Biochemist: The target is a polyketide cyclase/dehydrase from Cyanophyceae, and the chain used here may be one domain of it: MNAAEQVTDFQLASKIAAVVNLFRSKFPDAKADMKPWANDPDTREWMDPDSIDIGFHLPGWSPRFQSRSILVQIRFYRDPLEASHRAIGIDVAGFTHQGEQWRFSTVGNWEFEGRAQPKEAIADQLREFCRQSFDLFNAETPA
The starting binder is a nanobody: DVQLQASGGGSVQAGGSLRLSCVASQNLGYSWGMGWYRQVPGSQRERVALIVRGVTFYAGSVEGRFTISRDNAKNSIYLQMNNLKPEDSAVYYCRAQGSRSYWGQGTQVTVSS

This is the structural model for those sequences.
Amino acid sequence: MNAAEQVTDFQLASKIAAVVNLFRSKFPDAKADMKPWANDPDTREWMDPDSIDIGFHLPGWSPRFQSRSILVQIRFYRDPLEASHRAIGIDVAGFTHQGEQWRFSTVGNWEFEGRAQPKEAIADQLREFCRQSFDLFNAETPA
Amino acid sequence: DVQLQASGGGSVQAGGSLRLSCVASQNLGYSWGMGWYRQVPGSQRERVALIVRGVTFYAGSVEGRFTISRDNAKNSIYLQMNNLKPEDSAVYYCRAQGSRSYWGQGTQVTVSS
């Protein structure tokens, strides 16, 4: 679901903000979007209630990213008996007006899949972003 | 203890603007979250806007119309409310959250047709 709609308290907001700030530090030309999904019946059926979804819009289509925008999905575990959210994985996907072009998942084989791939330098930064975001989101005190 | 003083409420016509202010009695660190909530009589308080570590979050009903900002030098947050609608009428409360949570007193916003 959209990050804007998943925020239930300030602690979760702080964790999301740490992830957003990390992405912007690596890719300063990207613009964060806390509501990447439209709020309509068809789009709502595609949204995962157990993910926090953050959009990052590039200035335009990028040959280095092989996309126009990046979707970051924080997969989390929600236990009714626990007080906090814990990330179980980070997905990153590249999008154009024609939809998803590629996807990377930390809960998979750590490979880019799809019709395209980011250039290797960008792919390396995205892998490191996913690794660092997982640690930041699960840290007791985000940096 | 931190005291929060909210101000800037009032009556305006639909389509109008207001700017709410909330001043903290002491300097709150960068990691403290701050936000605005609103409540209509008979309903629970709803989150309107948050700002945490420079990142902003908005309720869907106010996105594009309201802007939260923070001035750490003045220990203040603001809510710029543009294109106000009658359904925005409520008592608005500011909140600060860090190691503890503090609420300000409400300020009434009334939007007439």
No binding has been measured for anything discussed here; the structures and every effect are computed predictions. Trial 1 is Leu50 to Pro. Counting straight along each chain, what does the binder's Leu50 touch?

Structural biologist: It sits in CDR2 and rests against the target's Phe10, which lies on a helix. The change to proline is predicted to diminish binding, so the template stays as it was. The model finds no reliable placement for Pro50, so its contacts can't be read. A likely reason is that proline's small, rigid ring is a poor substitute for leucine's longer, flexible side chain.

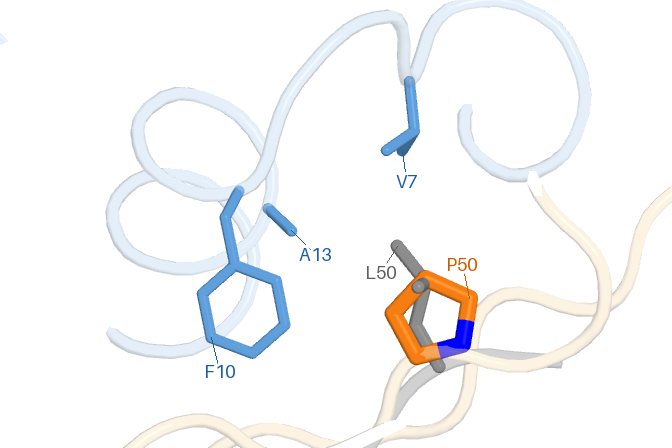
Close-up of Leu50 to Pro, with the old side chain in gray, the new one in orange and the target's Val7, Phe10 and Ala13 in blue. Each close-up shows one of several predicted models, with close polar atoms joined by dashes; the description keeps to bonds found in a majority of the models.

Biochemist: Trial 2 keeps to that position with Leu50 to Ala. That is still nonpolar, but much smaller against the target's Phe10. Does size matter?

Structural biologist: It seems to. The alanine is expected to reduce affinity, and the template is unchanged. Again the predicted pose is too uncertain to list new contacts. Alanine probably offers too little nonpolar surface to replace what leucine lays on Phe10.

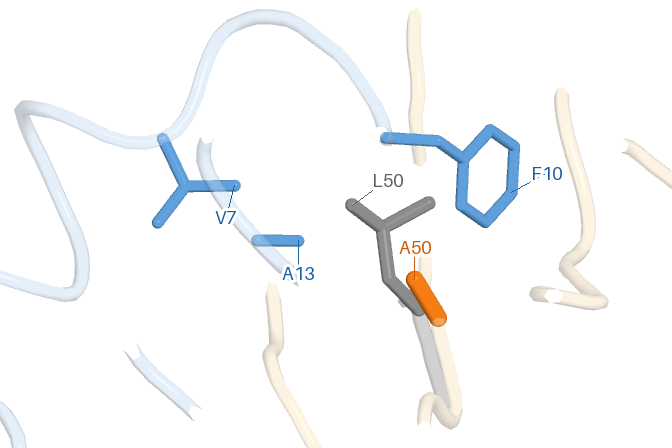
Close-up of Leu50 to Ala, with the target's Val7, Phe10 and Ala13.

Biochemist: Trial 3 is Val52 to Leu, also in CDR2. The binder's valine lies against the target's Phe10, Ala13 and Ser14. What does a slightly larger nonpolar side chain do?

Structural biologist: The change is predicted to destabilize the complex, and Val52 stays in the template. The model doesn't settle on a trustworthy position for Leu52. Since both side chains are greasy, size or shape is the likelier problem, with valine the closer fit.

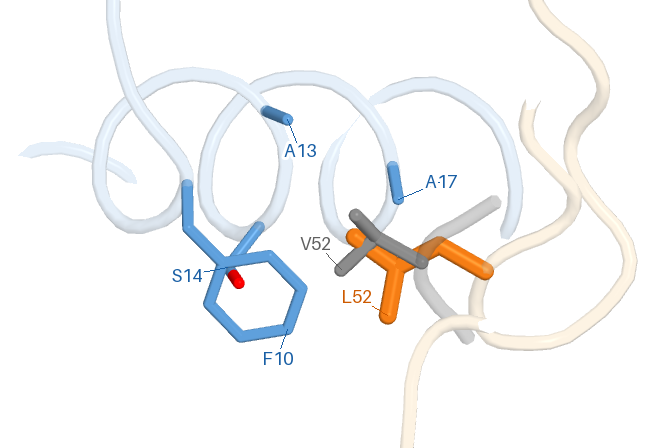
Close-up of Val52 to Leu, with the target's Phe10, Ala13, Ser14 and Ala17.

Biochemist: Trial 4 moves to CDR1, with the binder's Met34 to Phe. What is the methionine doing?

Structural biologist: Very little at the interface; it only grazes the target's Phe10. Even so, phenylalanine is predicted to boost binding by a large margin, and Phe34 joins the template. The new ring also just grazes Phe10, so the contacts don't explain the gain. An effect within the binder itself is possible, but that is a guess.

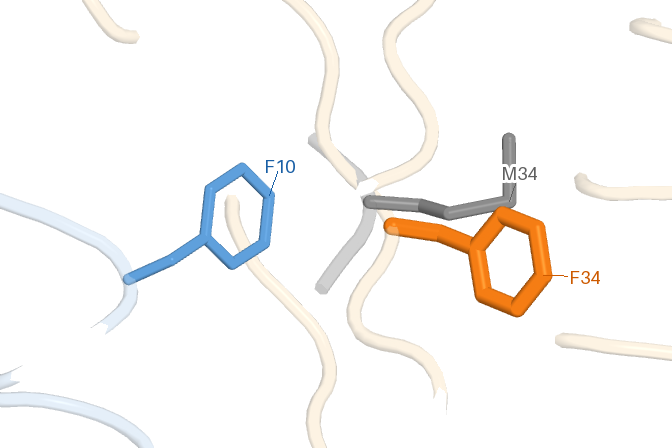
Close-up of the binder's Met34 to Phe, with the target's Phe10.

Biochemist: Trial 5, on the template that now carries Phe34, is Tyr58 to Leu. This CDR2 tyrosine is at the edge of contact with the target's Ala4. Is the ring needed?

Structural biologist: The prediction suggests so. Leucine is expected to reduce affinity, and Tyr58 remains. Leu58 has the same marginal contact with Ala4, so the contact list doesn't separate the two. What leucine lacks is the aromatic ring and the hydroxyl, and either could account for the loss.

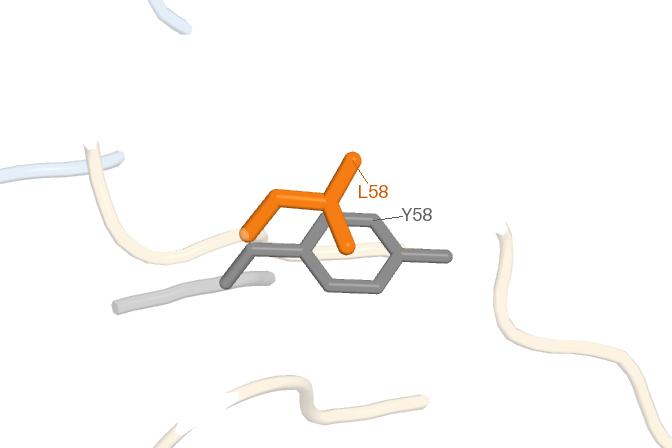
Close-up of Tyr58 to Leu, where no target residue is close enough to be drawn.

Biochemist: Trial 6 is Arg53 to Asp, a full reversal of charge in CDR2. What does the arginine hold?

Structural biologist: Its side chain hydrogen-bonds to the target's Ser14, and its backbone hydrogen-bonds to the target's Asn21. The change is predicted to be helpful, and Asp53 is carried forward beside Phe34. The backbone bond to Asn21 survives, while the one to Ser14 goes. Elsewhere, the binder's Arg47 now lies against the target's Thr8, and its Tyr37 leaves Phe10. Perhaps a negative charge suits this spot better than a positive one, though the contacts alone don't show why.

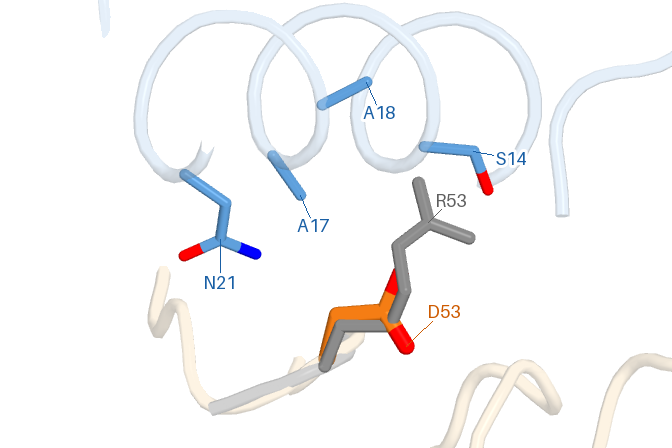
Close-up of Arg53 to Asp, with the target's Ser14, Ala17, Ala18 and Asn21.

Biochemist: Trial 7 is Phe57 to His, in CDR2. The phenylalanine is set among the target's Val7, Ala13, Ile16 and Met34. Would a smaller, more polar ring do?

Structural biologist: Not according to the model: histidine is predicted to be badly harmful, and Phe57 stays. No dependable pose emerges for His57. The surroundings are largely nonpolar, so a polar ring probably pays a cost there that phenylalanine avoids.

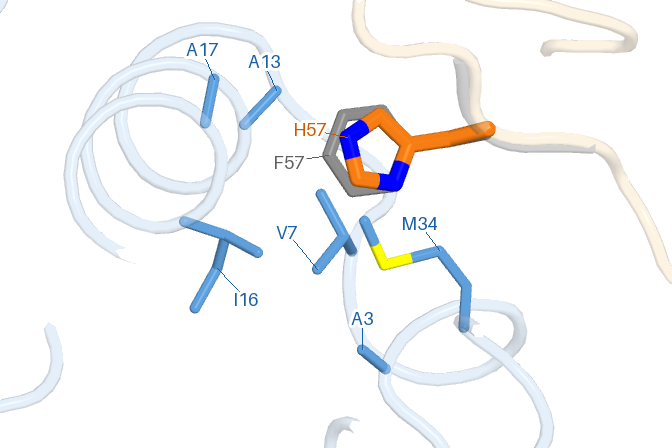
Close-up of Phe57 to His, the variant laid onto the earlier design's pose, with the target's Ala3, Val7, Ala13, Ile16, Ala17 and Met34.

Biochemist: Trial 8 is Gln97 to Leu, in CDR3. The glutamine lies on the target's Phe10, so does a greasier side chain hold it better?

Structural biologist: Leucine does keep that contact, yet the change is predicted to diminish binding severely. The template keeps Gln97. Around it, three of the binder's contacts disappear: Arg47 with Thr8, Val52 with Ala13, and Arg95 with Phe10. Glutamine's polarity may matter here, since touching Phe10 is clearly not enough.

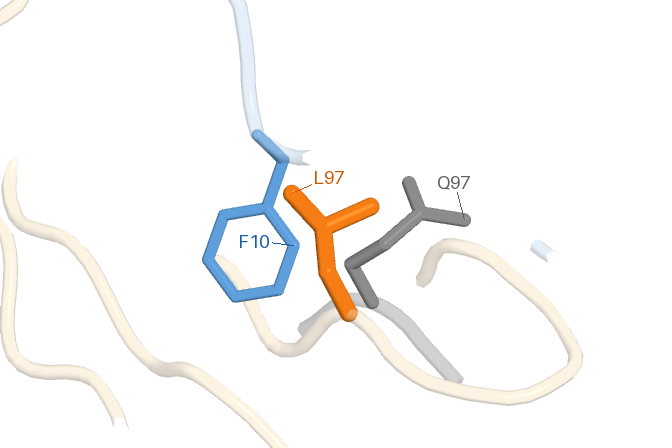
Close-up of Gln97 to Leu, with the target's Phe10.

Biochemist: Trial 9 is Gly33 to Leu, in CDR1. Glycine has no side chain and only skims the target's Phe10. What happens when one is added?

Structural biologist: The complex is predicted to be strongly destabilized, so Gly33 stays. Leu33 does gain a proper contact with Phe10, but the binder's Val52 loses its contacts with Phe10 and Ala17. The added bulk probably crowds out neighbors that were already well placed.

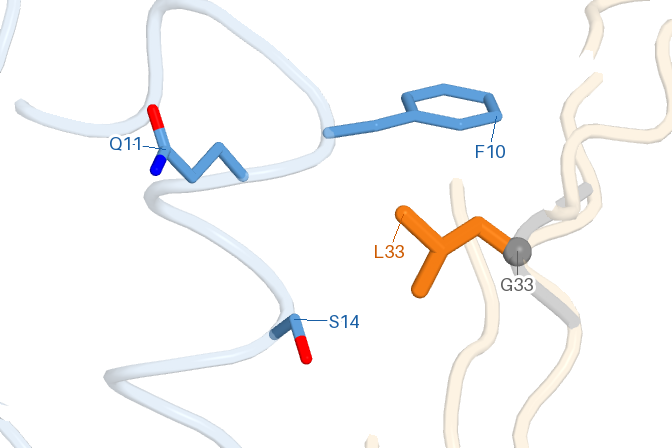
Close-up of Gly33 to Leu, with the target's Phe10, Gln11 and Ser14.

Biochemist: Trial 10 is Gly35 to Tyr, also in CDR1. This glycine, too, is only marginally in touch with the target's Phe10. Is a large ring tolerated?

Structural biologist: It is predicted to be harmless, with no real difference either way, so the template keeps Gly35. Tyr35 barely reaches Phe10. Three of the binder's contacts drop out: Arg47 with Thr8, Leu50 with Phe10, and Val52 with Ser14. Those losses would suggest a penalty, and the contacts don't show what offsets them.

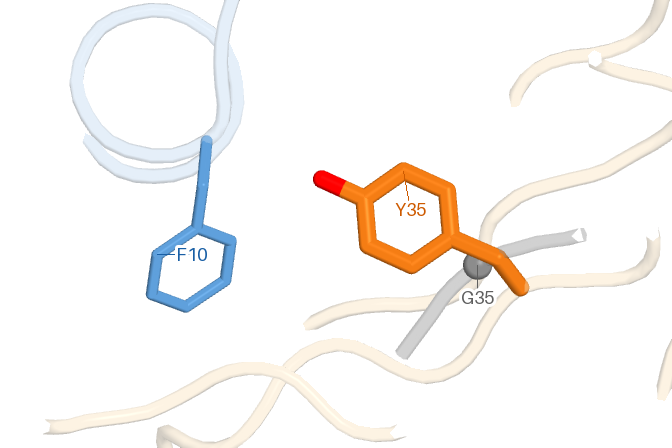
Close-up of Gly35 to Tyr, with the target's Phe10.

Biochemist: Trial 11 puts a smaller side chain at the same place, Gly35 to Val. Is it as well tolerated beside the target's Phe10?

Structural biologist: No, valine is expected to reduce affinity, and Gly35 remains. Val35 has no lasting contact with the target. The binder's Arg47 trades its packing on Thr8 for a side-chain hydrogen bond to that residue's backbone. Leu50 gains Ala13, while Val52 loses Ser14 and Ala17. Bulk alone can't be the reason, because the larger tyrosine does no harm; the cause stays open.

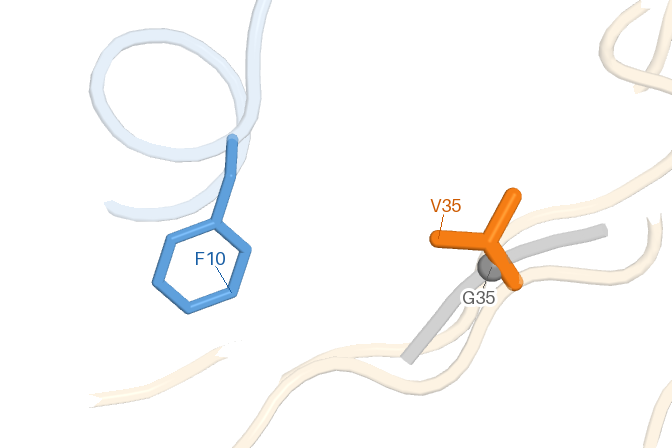
Close-up of Gly35 to Val, with the target's Phe10.

Biochemist: Trial 12 goes back to CDR2 with Leu50 to Arg. The leucine still lies on the target's Phe10. Can a long, charged side chain take over?

Structural biologist: The model says it can't: arginine is predicted to be very harmful, and Leu50 stays. Arg50 has no pose firm enough to interpret. Arginine has the length, so its charge is the likely fault at a spot where leucine offers a nonpolar surface.

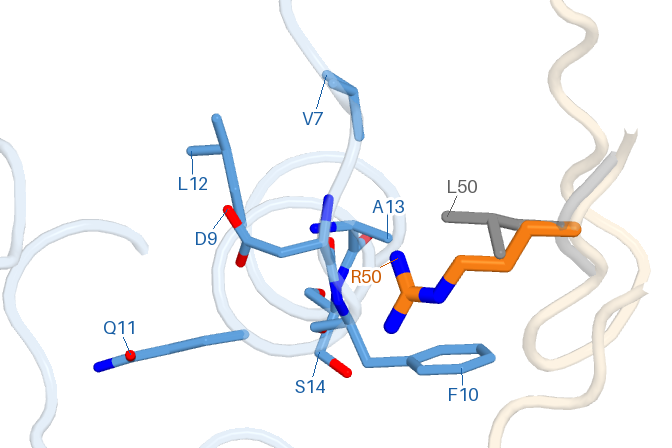
Close-up of Leu50 to Arg, the variant laid onto the earlier design's pose, with the target's Val7, Asp9, Phe10, Gln11, Leu12, Ala13 and Ser14.

Biochemist: Trial 13 is Arg95 to His, in CDR3. The arginine lies along the target's Phe10. Does histidine reach it?

Structural biologist: Not steadily, and the change is predicted to diminish binding, so Arg95 is kept. The binder's Arg47 also loses Thr8. Histidine is shorter than arginine and carries less positive charge, and either difference could be responsible.

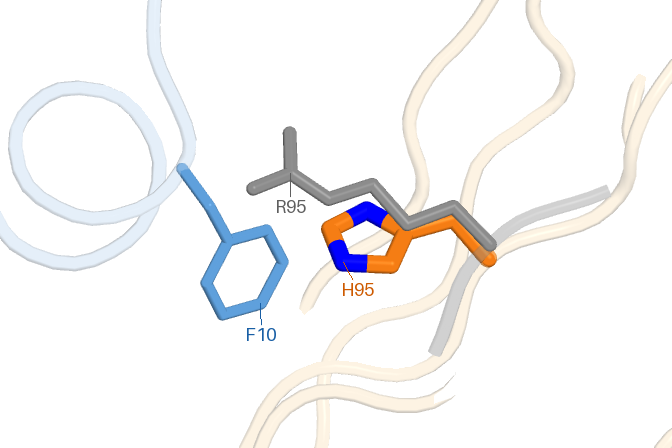
Close-up of Arg95 to His, with the target's Phe10.

Biochemist: Trial 14 tries Arg95 to Tyr, giving a larger ring to set against the target's Phe10. Does that restore the contact?

Structural biologist: The contact is there, but the complex is predicted to be heavily destabilized, and Arg95 stays. The binder's Arg47 loses Thr8 and its Val52 loses Ala13. Tyrosine lacks arginine's positive charge, which may be what counts, as contact with Phe10 does not rescue the change.

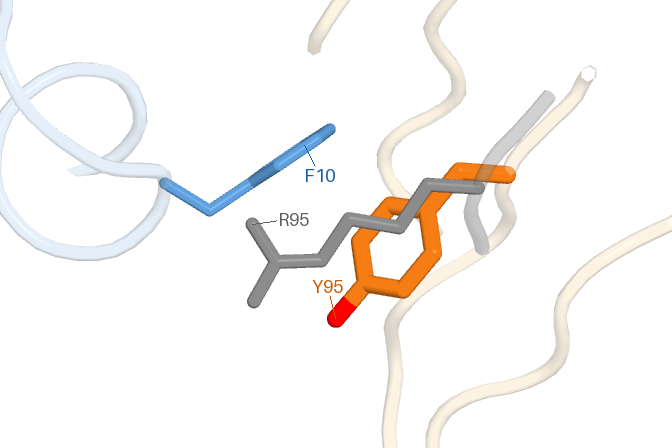
Close-up of Arg95 to Tyr, with the target's Phe10.

Biochemist: Trial 15 is Gly33 to Phe, in CDR1, where the glycine only brushes the target's Phe10. Could an aromatic side chain work here?

Structural biologist: Phenylalanine is expected to reduce affinity, so the glycine remains. Phe33 makes contacts of its own, with Phe10 and Ser14, while the binder's Arg47 loses Thr8. As with leucine here, the new contacts don't pay for the change, probably because the site has little room for bulk.

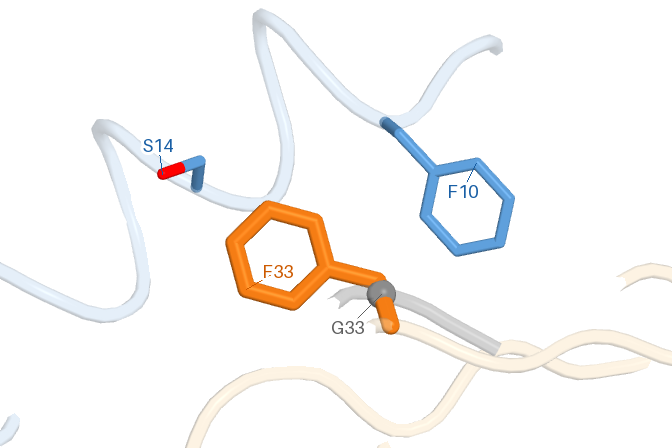
Close-up of Gly33 to Phe, with the target's Phe10 and Ser14.

Biochemist: Trial 16 is Tyr58 to Trp, in CDR2. The tyrosine has only a marginal contact with the target's Ala4. What does a larger aromatic side chain do?

Structural biologist: It is predicted to enhance binding, and Trp58 joins Phe34 and Asp53 in the template. Trp58 packs against the target's Ala4 and Met34, and its backbone hydrogen-bonds with the backbone of Ala4. Nearby, the binder's Arg47 gains a side-chain hydrogen bond to the backbone of Glu5, Leu50 reaches Thr8, and Phe57 reaches Ala4. The broad, mostly nonpolar ring likely covers more of this edge than tyrosine could.

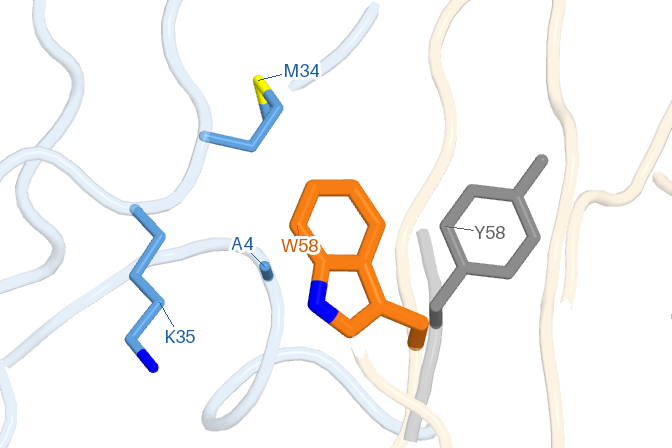
Close-up of Tyr58 to Trp, with the target's Ala4, Met34 and Lys35.

Biochemist: Trial 17 is Phe57 to Ile, on the template with Trp58. The phenylalanine now touches the target's Ala4, Val7, Ala13, Ile16 and Met34. Is a nonpolar side chain enough, without the ring?

Structural biologist: Apparently not, as isoleucine is predicted to be severely harmful, and Phe57 stays. Ile57 keeps every one of those contacts except Ala4. The binder's Arg47 loses its hydrogen bonds to the backbones of Glu5 and Val7, and Leu50 loses Thr8. Isoleucine is greasy but smaller and not aromatic, so the ring itself seems to matter.

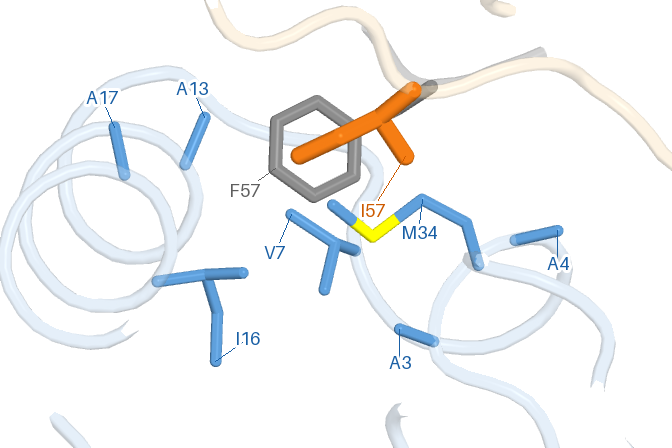
Close-up of Phe57 to Ile, with the target's Ala3, Ala4, Val7, Ala13, Ile16, Ala17 and Met34.

Biochemist: Which design stands as the best once these trials are done?

Structural biologist: The template from trial 16, with Met34 to Phe, Arg53 to Asp and Tyr58 to Trp. It is predicted to bind far better than the starting nanobody. Its sequence is: DVQLQASGGGSVQAGGSLRLSCVASQNLGYSWGFGWYRQVPGSQRERVALIVDGVTFWAGSVEGRFTISRDNAKNSIYLQMNNLKPEDSAVYYCRAQGSRSYWGQGTQVTVSS

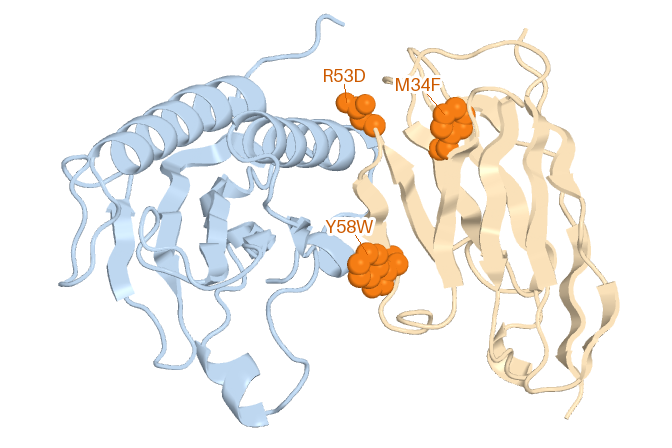
The whole final complex, with the target in pale blue, the binder in pale orange and the side chains that differ from the start as orange spheres.

Biochemist: What, then, does this target want from a binder?

Structural biologist: The predictions favor a nonpolar CDR2 surface laid over the target's Phe10, Ala13, Ile16, Ala17 and Met34. Position 57 needs a phenylalanine, since both a polar ring and a ringless greasy side chain cost a great deal. Position 50 wants leucine, neither smaller nor charged. Position 52 favors valine over leucine, and Val55, never varied, packs on Ala17, Val20 and Met34. At position 58, a large aromatic is favored: tryptophan over tyrosine, and tyrosine over leucine.

Polar and charged groups have their places too. Aspartate is preferred to arginine at position 53, where the backbone bond to Asn21 persists. Arg47 holds the backbones of Ala4, Glu5 and Val7, and Glu63 forms a salt bridge with Lys35, though neither was varied. In CDR3, the predictions favor keeping Arg95 and Gln97 over Phe10; replacements that still touch it do much worse.

In CDR1, phenylalanine at position 34 is strongly favored, for reasons the contacts don't reveal. Position 33 is best left as glycine, since both larger side chains tried there are harmful. Position 35 is less clear, as tyrosine is harmless but valine is not. The main thing to avoid is judging a change by its own new contact with Phe10, because several changes make or keep that contact and are still predicted to weaken binding.